Researcher: The target is a cold shock-like protein from 16SrX, possibly a single domain of it: MSEKETKHCTEKIKGVCRWFNKDKGFGFLQKLDSDSQDIFFHQTDIKCEGFRSLDEGEEVEFTLVQGEKGPQAIEIVRFTKQSIK

The starting antibody Fv, numbered sequentially along each chain, is: VH: QVQLVQSGAEVKKPGSSVKVSCKAFGGDFDLFVISWVRQAPGQGLEWMGRIIPIIDKTNYAQKFQGRVTLIADKSTNTAYMELSSLRSEDTAVYYCAGADPFYPGAGFKIWGQGTMVTVSS VL: DIQMTQSPSSLSASVGDRVTITCRASQGIDFNLAWYQQKPEKAPKSLIYAADHKASGVPSRFSGSGSGTDFTLTISSLQPEDFATYYCQQTHSKRLTFGGGTKVEIK

Computed backbone of the complex, before any changes:
């Protein structure tokens, strides 16, 4: 077990990156078309080849989990990398 | 052991503005989300808005949109709330409250001591 | 904005009583609900977050429960220092909102 994310790991949600700082290693996603609070993510939860980074405005899918103190995004995948070939 | 310390009480005339400060001690200001909450005498708590210094973002309650401005000064670890066009109904204690930017859903962990603002002629 | 309806608005109780306070959200807020305790002329104090997680230093007699729209704060055995006003707050939306408060008074 190790992982806080097991409580909610089946829920997939579409979102957009609102902010990411590669030097600090974290950022915030917002659920697409939602006024809910932004959702924290760590760069290690970005699933991509190469450099783990997102630009502001990038659309993603992610798993929402309830972390120790609140909601957190894991298994973050960019749309363009997910859908083709 | 983070503390939020607010500026002192103010008496203001209708139509004027007030600026209340909230200084953070014992922590990195970039690690706070600062909300402002007011409480009129004998009344409940009313959220006014928040500022998230690390991402330079603000959100305001609809009721206060256009009248409230939230500012963060990272160099002095101080947040400010400015409320304009004051009315007698704005007489209240104004609190700043801090939340964890990484876990915004966890609510307010720390509160300032409050600042009484009295609006009277 | 999400409306938070808290009930009762006040109650009278004796030391040792079990007290329950309810809070209802106008739409689903998952577990994003906090409770605060406020004594006269003091700033509020965090009590519960994420519906059922006790804040640091909160006595075991306090517990929270609920999800979705219906939430409860329970004080299992009321103590003299628990006479205060209690507020719920949704932390789901970017525009946070409080319930109207529940004043717990000595009987």

Modeller: Every structure and binding effect discussed here is computed, not measured.

Researcher: What happens with heavy-chain Ile55→Thr and Phe102→Leu, plus light-chain Ser93→Arg?

Modeller: A predicted loss against the starting design, which stays the current lead. Originally, Ile55 in CDR-H2 rests against the target's Trp19 and Phe28, Phe102 in CDR-H3 against its Phe26 and Phe40, and Ser93 in CDR-L3 skims its Asp35–Gln37 loop. Smaller side chains may cover those aromatic rings less well, but the candidate has no reliable placement to confirm that.

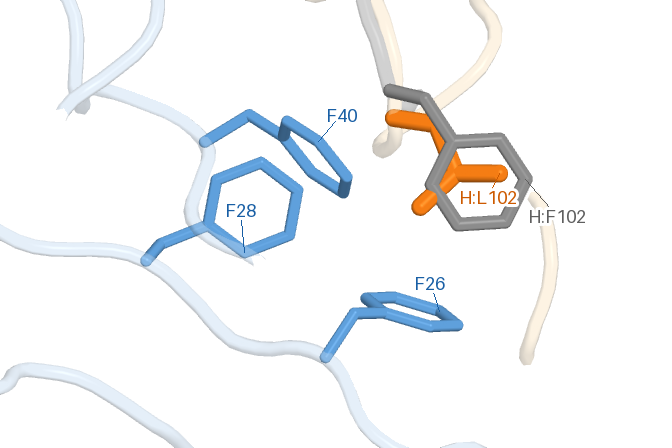
Heavy-chain Phe102→Leu with the target's Phe26, Phe28 and Phe40, showing the old side chain in gray, the new in orange and target residues in blue. Only one of the repeated predictions is pictured each time, with dashes for its possible hydrogen bonds; the text follows the consensus of the predictions, so the two can differ.

Researcher: What about heavy-chain Ile54→Arg and Pro104→Arg with light-chain Lys94→Arg?

Modeller: That comes out behind in the prediction, with an uncertain binding position. In the current lead, Ile54 lies against the target's Trp19 and Phe26, Pro104 hydrogen-bonds through its backbone to target Gln37, and Lys94 bonds to target Gln30 and the Asp35 backbone. Long, charged arginines may fit poorly where compact nonpolar residues sit.

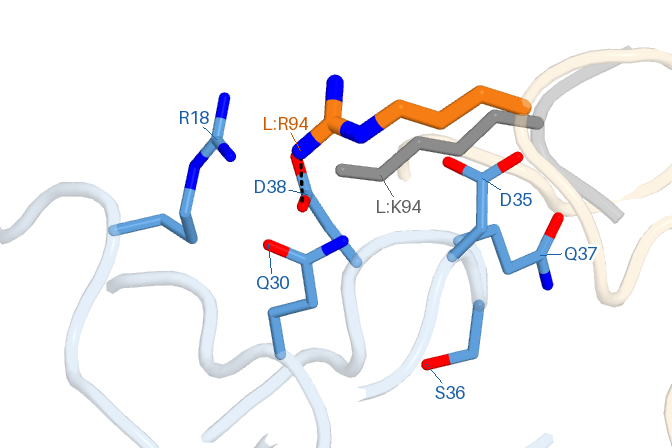
Light-chain Lys94→Arg with the target's Arg18, Gln30 and Asp35–Asp38.

Researcher: And heavy-chain Tyr103→Ser and Gly105→Phe with light-chain His92→Gln?

Modeller: This is predicted to be beneficial and becomes the current lead. Gly105 only grazes the target's Gln37, whereas phenylalanine reaches its Gln37, Ile39 and Pro71, plausibly burying more nonpolar surface. Gln92 keeps histidine's backbone pairing with Gln37 and adds a hydrogen bond to target Ser36. Ser103, like tyrosine, touches target Lys69. The substitutions arrive together, so none earns sole credit.

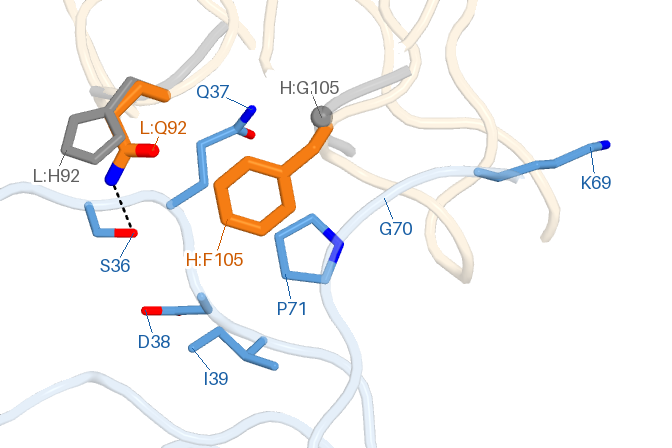
Heavy-chain Gly105→Phe and light-chain His92→Gln with the target's Ser36–Ile39 and Lys69–Pro71.

Researcher: How do heavy-chain Ile55→Phe and Phe102→Leu fare with light-chain Gln92→Thr?

Modeller: They are predicted to be neutral, so the current lead stands. Ile55 now meets only the target's Trp19, while phenylalanine also reaches its Phe28. Leu102 retains target Phe26 and Phe40, so a ring seems dispensable there. Thr92 keeps the backbone pairing but loses the bond to target Ser36. Gains and losses may cancel.

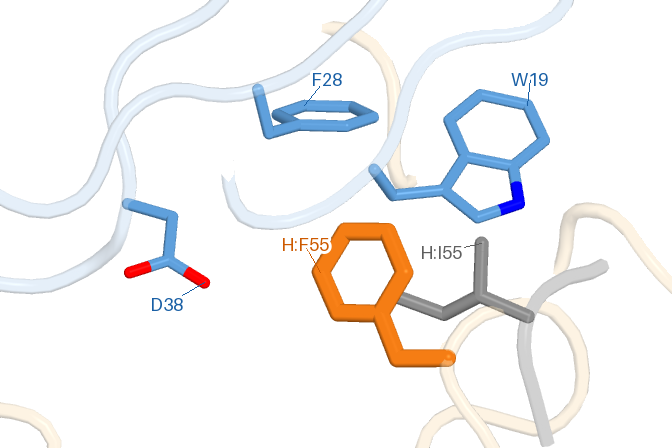
Heavy-chain Ile55→Phe with the target's Trp19, Phe28 and Asp38.

Researcher: Take heavy-chain Asp100→Ser and Phe105→Leu with light-chain Ser93→Asp.

Modeller: The predicted loss is large, and the candidate cannot be placed reliably. Ser93 in the current lead hydrogen-bonds to the target's Asp35, which another aspartate could repel. Leucine might also cover target Ile39 and Pro71 less fully. Asp100 has no persistent target contact to explain its part.

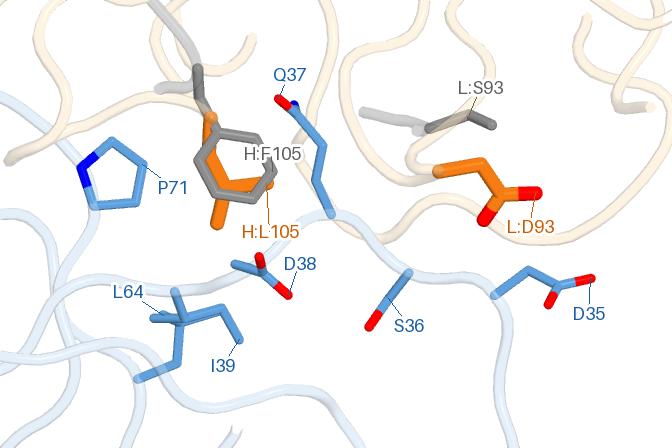
Heavy-chain Phe105→Leu and light-chain Ser93→Asp with the target's Asp35–Ile39 and Pro71.

Researcher: What of heavy-chain Pro104→Trp with light-chain Phe31→Val and Lys94→Glu?

Modeller: This falls far behind in the prediction, again without a trustworthy structure. Lys94 lies along the target's Gln30, Asp35 and Ser36, an acidic neighbourhood that may reject glutamate. Tryptophan could crowd the backbone bond from Pro104 to target Gln37. Phe31, in CDR-L1, only brushes target Gln66 beforehand.

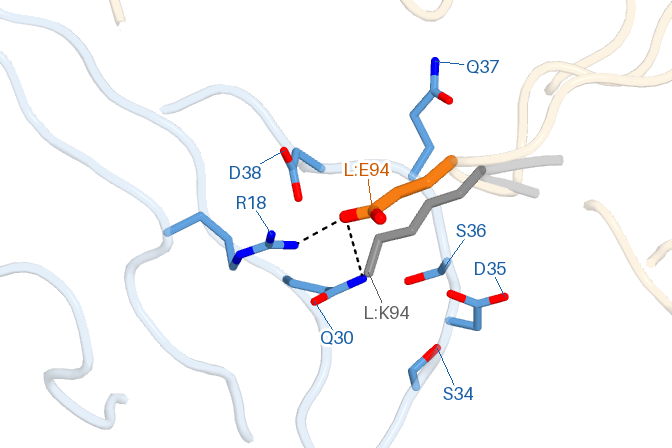
Light-chain Lys94→Glu with the target's Arg18, Gln30 and Ser34–Asp38.

Researcher: Suppose the heavy chain takes Asp30→Glu, Ile52→Lys and Ile55→Met.

Modeller: That yields a predicted gain, and all three enter the current lead. Flexible, nonpolar Met55 spans the target's Trp19 and Phe28, where isoleucine reaches only Trp19. Lys52 brings a positive charge just within reach of target Asp38, while Ile52 has no lasting contact. Neither residue at position 30, in CDR-H1, engages steadily. Phe55 also reaches Phe28 in a neutral candidate, so that contact may not be the whole explanation.

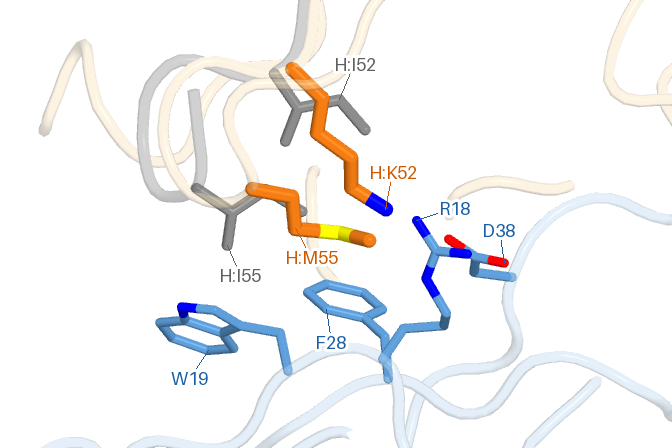
Heavy-chain Ile55→Met and Ile52→Lys with the target's Arg18, Trp19, Phe28 and Asp38.

Researcher: And heavy-chain Asp100→Thr and Phe102→Trp with light-chain Ser93→Arg?

Modeller: These are predicted to be strongly deleterious. Trp102 still meets the target's Phe26 and Phe40, and Arg93 swaps serine's hydrogen bond for a salt bridge with target Asp35. However, light-chain Gln92 loses target Ser36, and Thr100 gives up a marginal contact with target Lys69. These changes hardly explain so large a drop.

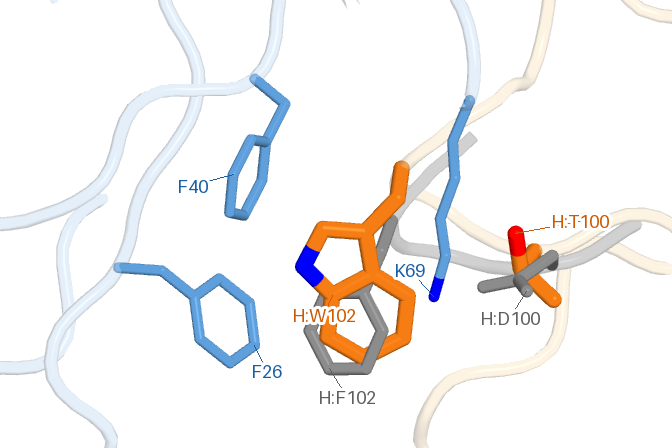
Heavy-chain Phe102→Trp and Asp100→Thr with the target's Phe26, Phe40 and Lys69.

Researcher: How about heavy-chain Asp28→Thr, Ser103→Met and Phe105→Trp?

Modeller: A large predicted loss. Trp105 keeps the target's Pro71 but leaves its Gln37 and Ile39 for Gly70. Met103 still touches target Lys69, and position 28 stays unengaged. Heavy-chain Pro104 and light-chain Gln92 lose their bonds to target Gln37 and Ser36, respectively, and light-chain Lys94 nears the like-charged target Arg18. The bulkier CDR-H3 may be shifting the interface.

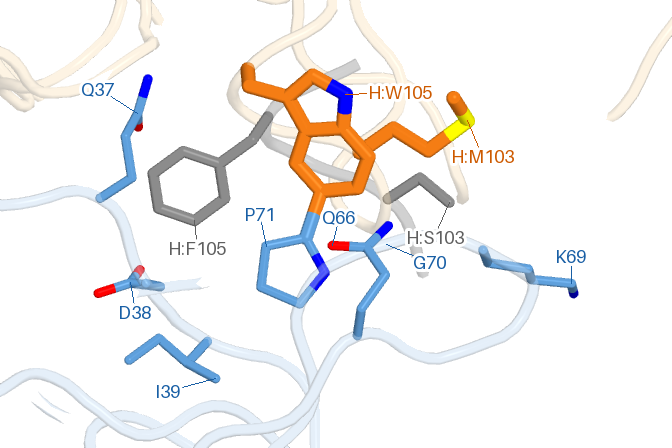
Heavy-chain Phe105→Trp and Ser103→Met with the target's Gln37–Ile39 and Lys69–Pro71.

Researcher: What do light-chain Thr91→Gln, Ser93→Ala and Leu96→Gln do in CDR-L3?

Modeller: They come out behind in the prediction. Gln91 preserves the backbone bond to the target's Gln37, and Gln96 turns a glancing contact with it into a hydrogen bond. But Ala93 lacks the hydroxyl that bonds to target Asp35, and Gln92 loses target Ser36. Those losses may outweigh the addition.

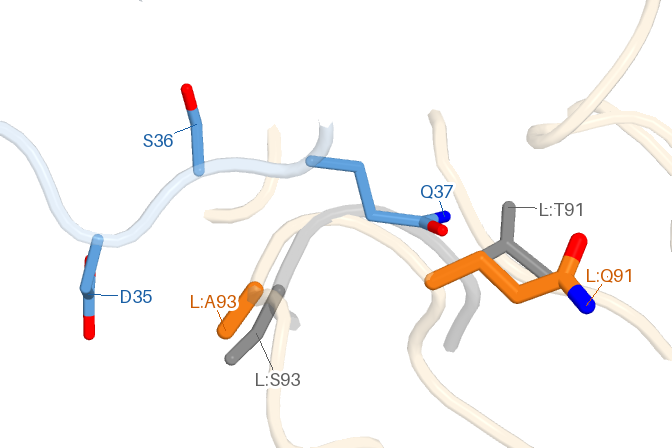
Light-chain Ser93→Ala and Thr91→Gln with the target's Asp35, Ser36 and Gln37.

Researcher: And heavy-chain Ala106→Asp with light-chain Thr91→Ser and Ser93→Asn?

Modeller: The combination is predicted to be deleterious. Ser91 keeps its backbone bond to the target's Gln37, but Asn93 touches target Asp35 without hydrogen-bonding, and light-chain Gln92 again loses Ser36. Asp106 drops a faint contact with target Lys69. Heavy-chain Ser103 and Phe105 release Lys69 and Ile39, and new CDR-H3 contacts with target Phe28 apparently fail to compensate.

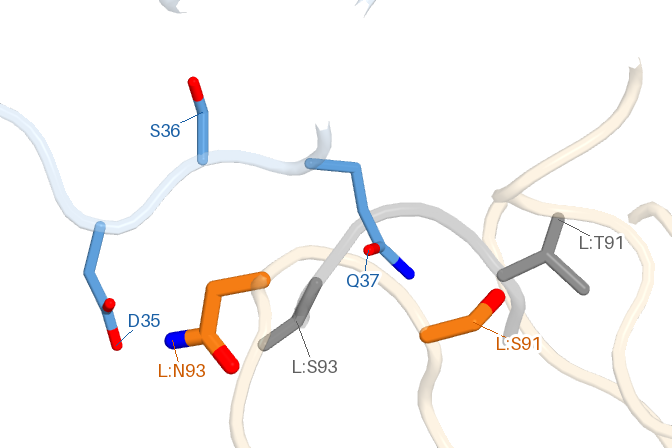
Light-chain Ser93→Asn and Thr91→Ser with the target's Asp35, Ser36 and Gln37.

Researcher: Consider heavy-chain Phe102→Met with light-chain Ser93→Pro and Leu96→Gly.

Modeller: The prediction puts this far behind, with no dependable binding position. Proline removes the hydroxyl facing the target's Asp35 and constrains the backbone, while glycine may loosen CDR-L3. Whether methionine retains the contacts with target Phe26 and Phe40 is unknown.

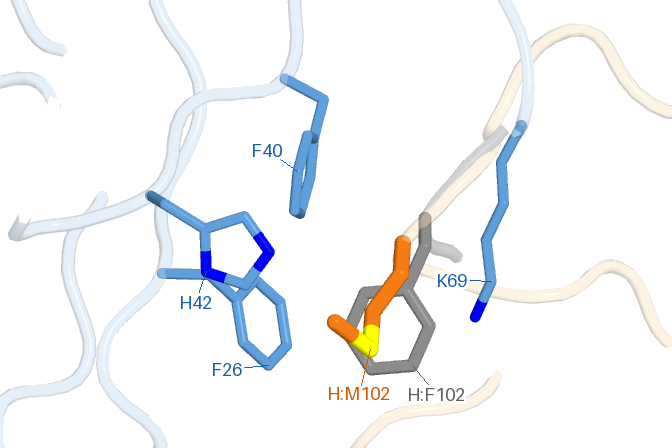
Heavy-chain Phe102→Met with the target's Phe26, Phe40, His42 and Lys69.

Researcher: What follows from heavy-chain Lys52→Met and Phe105→Trp with light-chain Gln92→His?

Modeller: A neutral prediction, leaving the current lead in place. Met52 trades a slight contact with the target's Asp38 for packing against its Phe28, and heavy-chain Arg50 forms a salt bridge with Asp38. Trp105 moves to target Lys69–Pro71, heavy-chain Pro104 loses its bond to target Gln37, and His92 lacks the Ser36 bond. The gains may offset these losses, so Trp105 does not always bring a predicted drop.

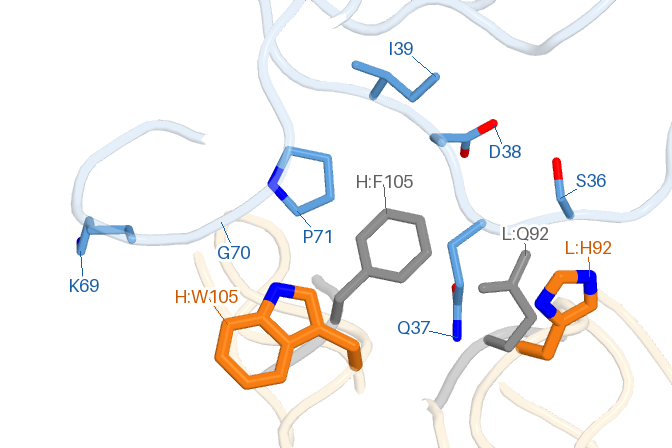
Heavy-chain Phe105→Trp and light-chain Gln92→His with the target's Ser36–Ile39 and Lys69–Pro71.

Researcher: What about heavy-chain Pro101→Val and Pro104→Val with light-chain Leu96→Ala?

Modeller: This comes out ahead in the prediction and becomes the current lead. Val101 settles against the target's Phe28, which proline only skims. Val104 keeps the backbone bond to target Gln37 and adds side-chain packing, while Ala96 gives up a marginal contact there. Light-chain Lys94 exchanges packing against target Asp35 for a salt bridge with Asp38. Compact, branched side chains plausibly fill space without crowding.

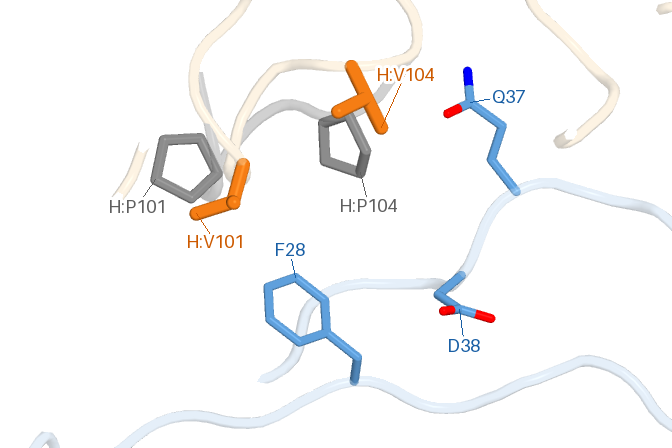
Heavy-chain Pro104→Val and Pro101→Val with the target's Phe28, Gln37 and Asp38.

Researcher: And heavy-chain Lys57→Glu and Val104→Pro with light-chain Phe31→Asn?

Modeller: The predicted effect is neutral, and the current lead stays. Lys57 pairs with the target's Glu56 but sits near its Arg18, whereas Glu57 pairs with Arg18 but sits near target Asp38, so either charge meets both attraction and repulsion. Pro104 matches valine's contacts with target Gln37. Asn31 largely surrenders phenylalanine's packing against target Lys4 and Gln66, while heavy-chain Lys52 gains target Phe28.

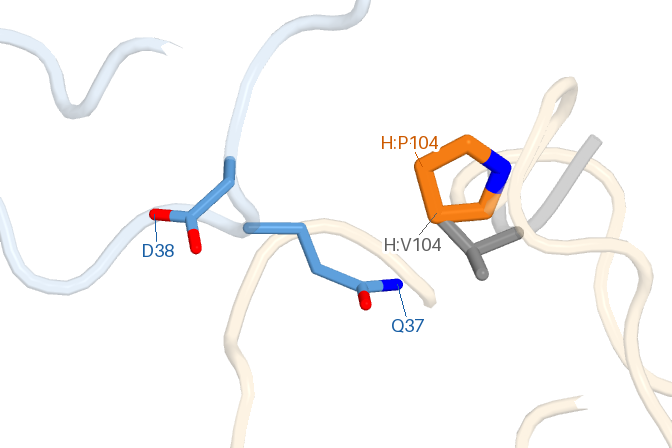
Heavy-chain Val104→Pro with the target's Gln37 and Asp38.

Researcher: Which design is best overall?

Modeller: The current lead, carrying heavy-chain Asp30→Glu, Ile52→Lys, Ile55→Met, Pro101→Val, Tyr103→Ser, Pro104→Val and Gly105→Phe, with light-chain His92→Gln and Leu96→Ala. It comes out far ahead of the start in the prediction, though its modelled interface is only moderately certain.

Its sequence is: VH: QVQLVQSGAEVKKPGSSVKVSCKAFGGDFELFVISWVRQAPGQGLEWMGRIKPIMDKTNYAQKFQGRVTLIADKSTNTAYMELSSLRSEDTAVYYCAGADVFSVFAGFKIWGQGTMVTVSS VL: DIQMTQSPSSLSASVGDRVTITCRASQGIDFNLAWYQQKPEKAPKSLIYAADHKASGVPSRFSGSGSGTDFTLTISSLQPEDFATYYCQQTQSKRATFGGGTKVEIK

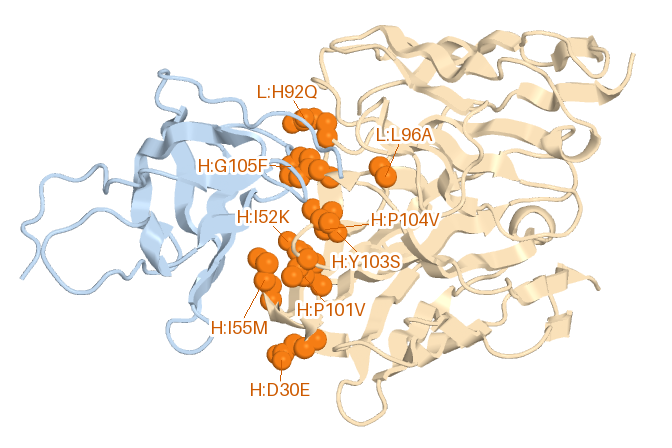
The final complex, with the target pale blue, the binder pale orange and side chains that differ from the start as orange spheres.

Researcher: What does this target want from a binder?

Modeller: The predictions favor nonpolar cover over the target's aromatic strand residues Trp19, Phe26, Phe28 and Phe40, supplied by heavy-chain Ile54, Met55, Val101 and Phe102. Heavy-chain Phe105 covers target Ile39 and Pro71, and compact valine or proline suits heavy-chain position 104.

The target's Asp35–Gln37 loop calls for hydrogen bonds, from heavy-chain Arg50, the backbones of heavy-chain 104 and light-chain 91, 92 and 94, and the side chains of light-chain Gln92 and Ser93. Complementary charges complete the final model: heavy-chain Lys52 and light-chain Lys94 pair with target Asp38, heavy-chain Glu30 with target Lys24, and light-chain Asp52 with target Lys4.

The predictions argue against replacing light-chain Ser93 or heavy-chain Asp100, placing acidic side chains at light-chain 93 or 94, and putting bulky residues at heavy-chain 104. Every such candidate falls behind, although each also carries other substitutions that may share the blame.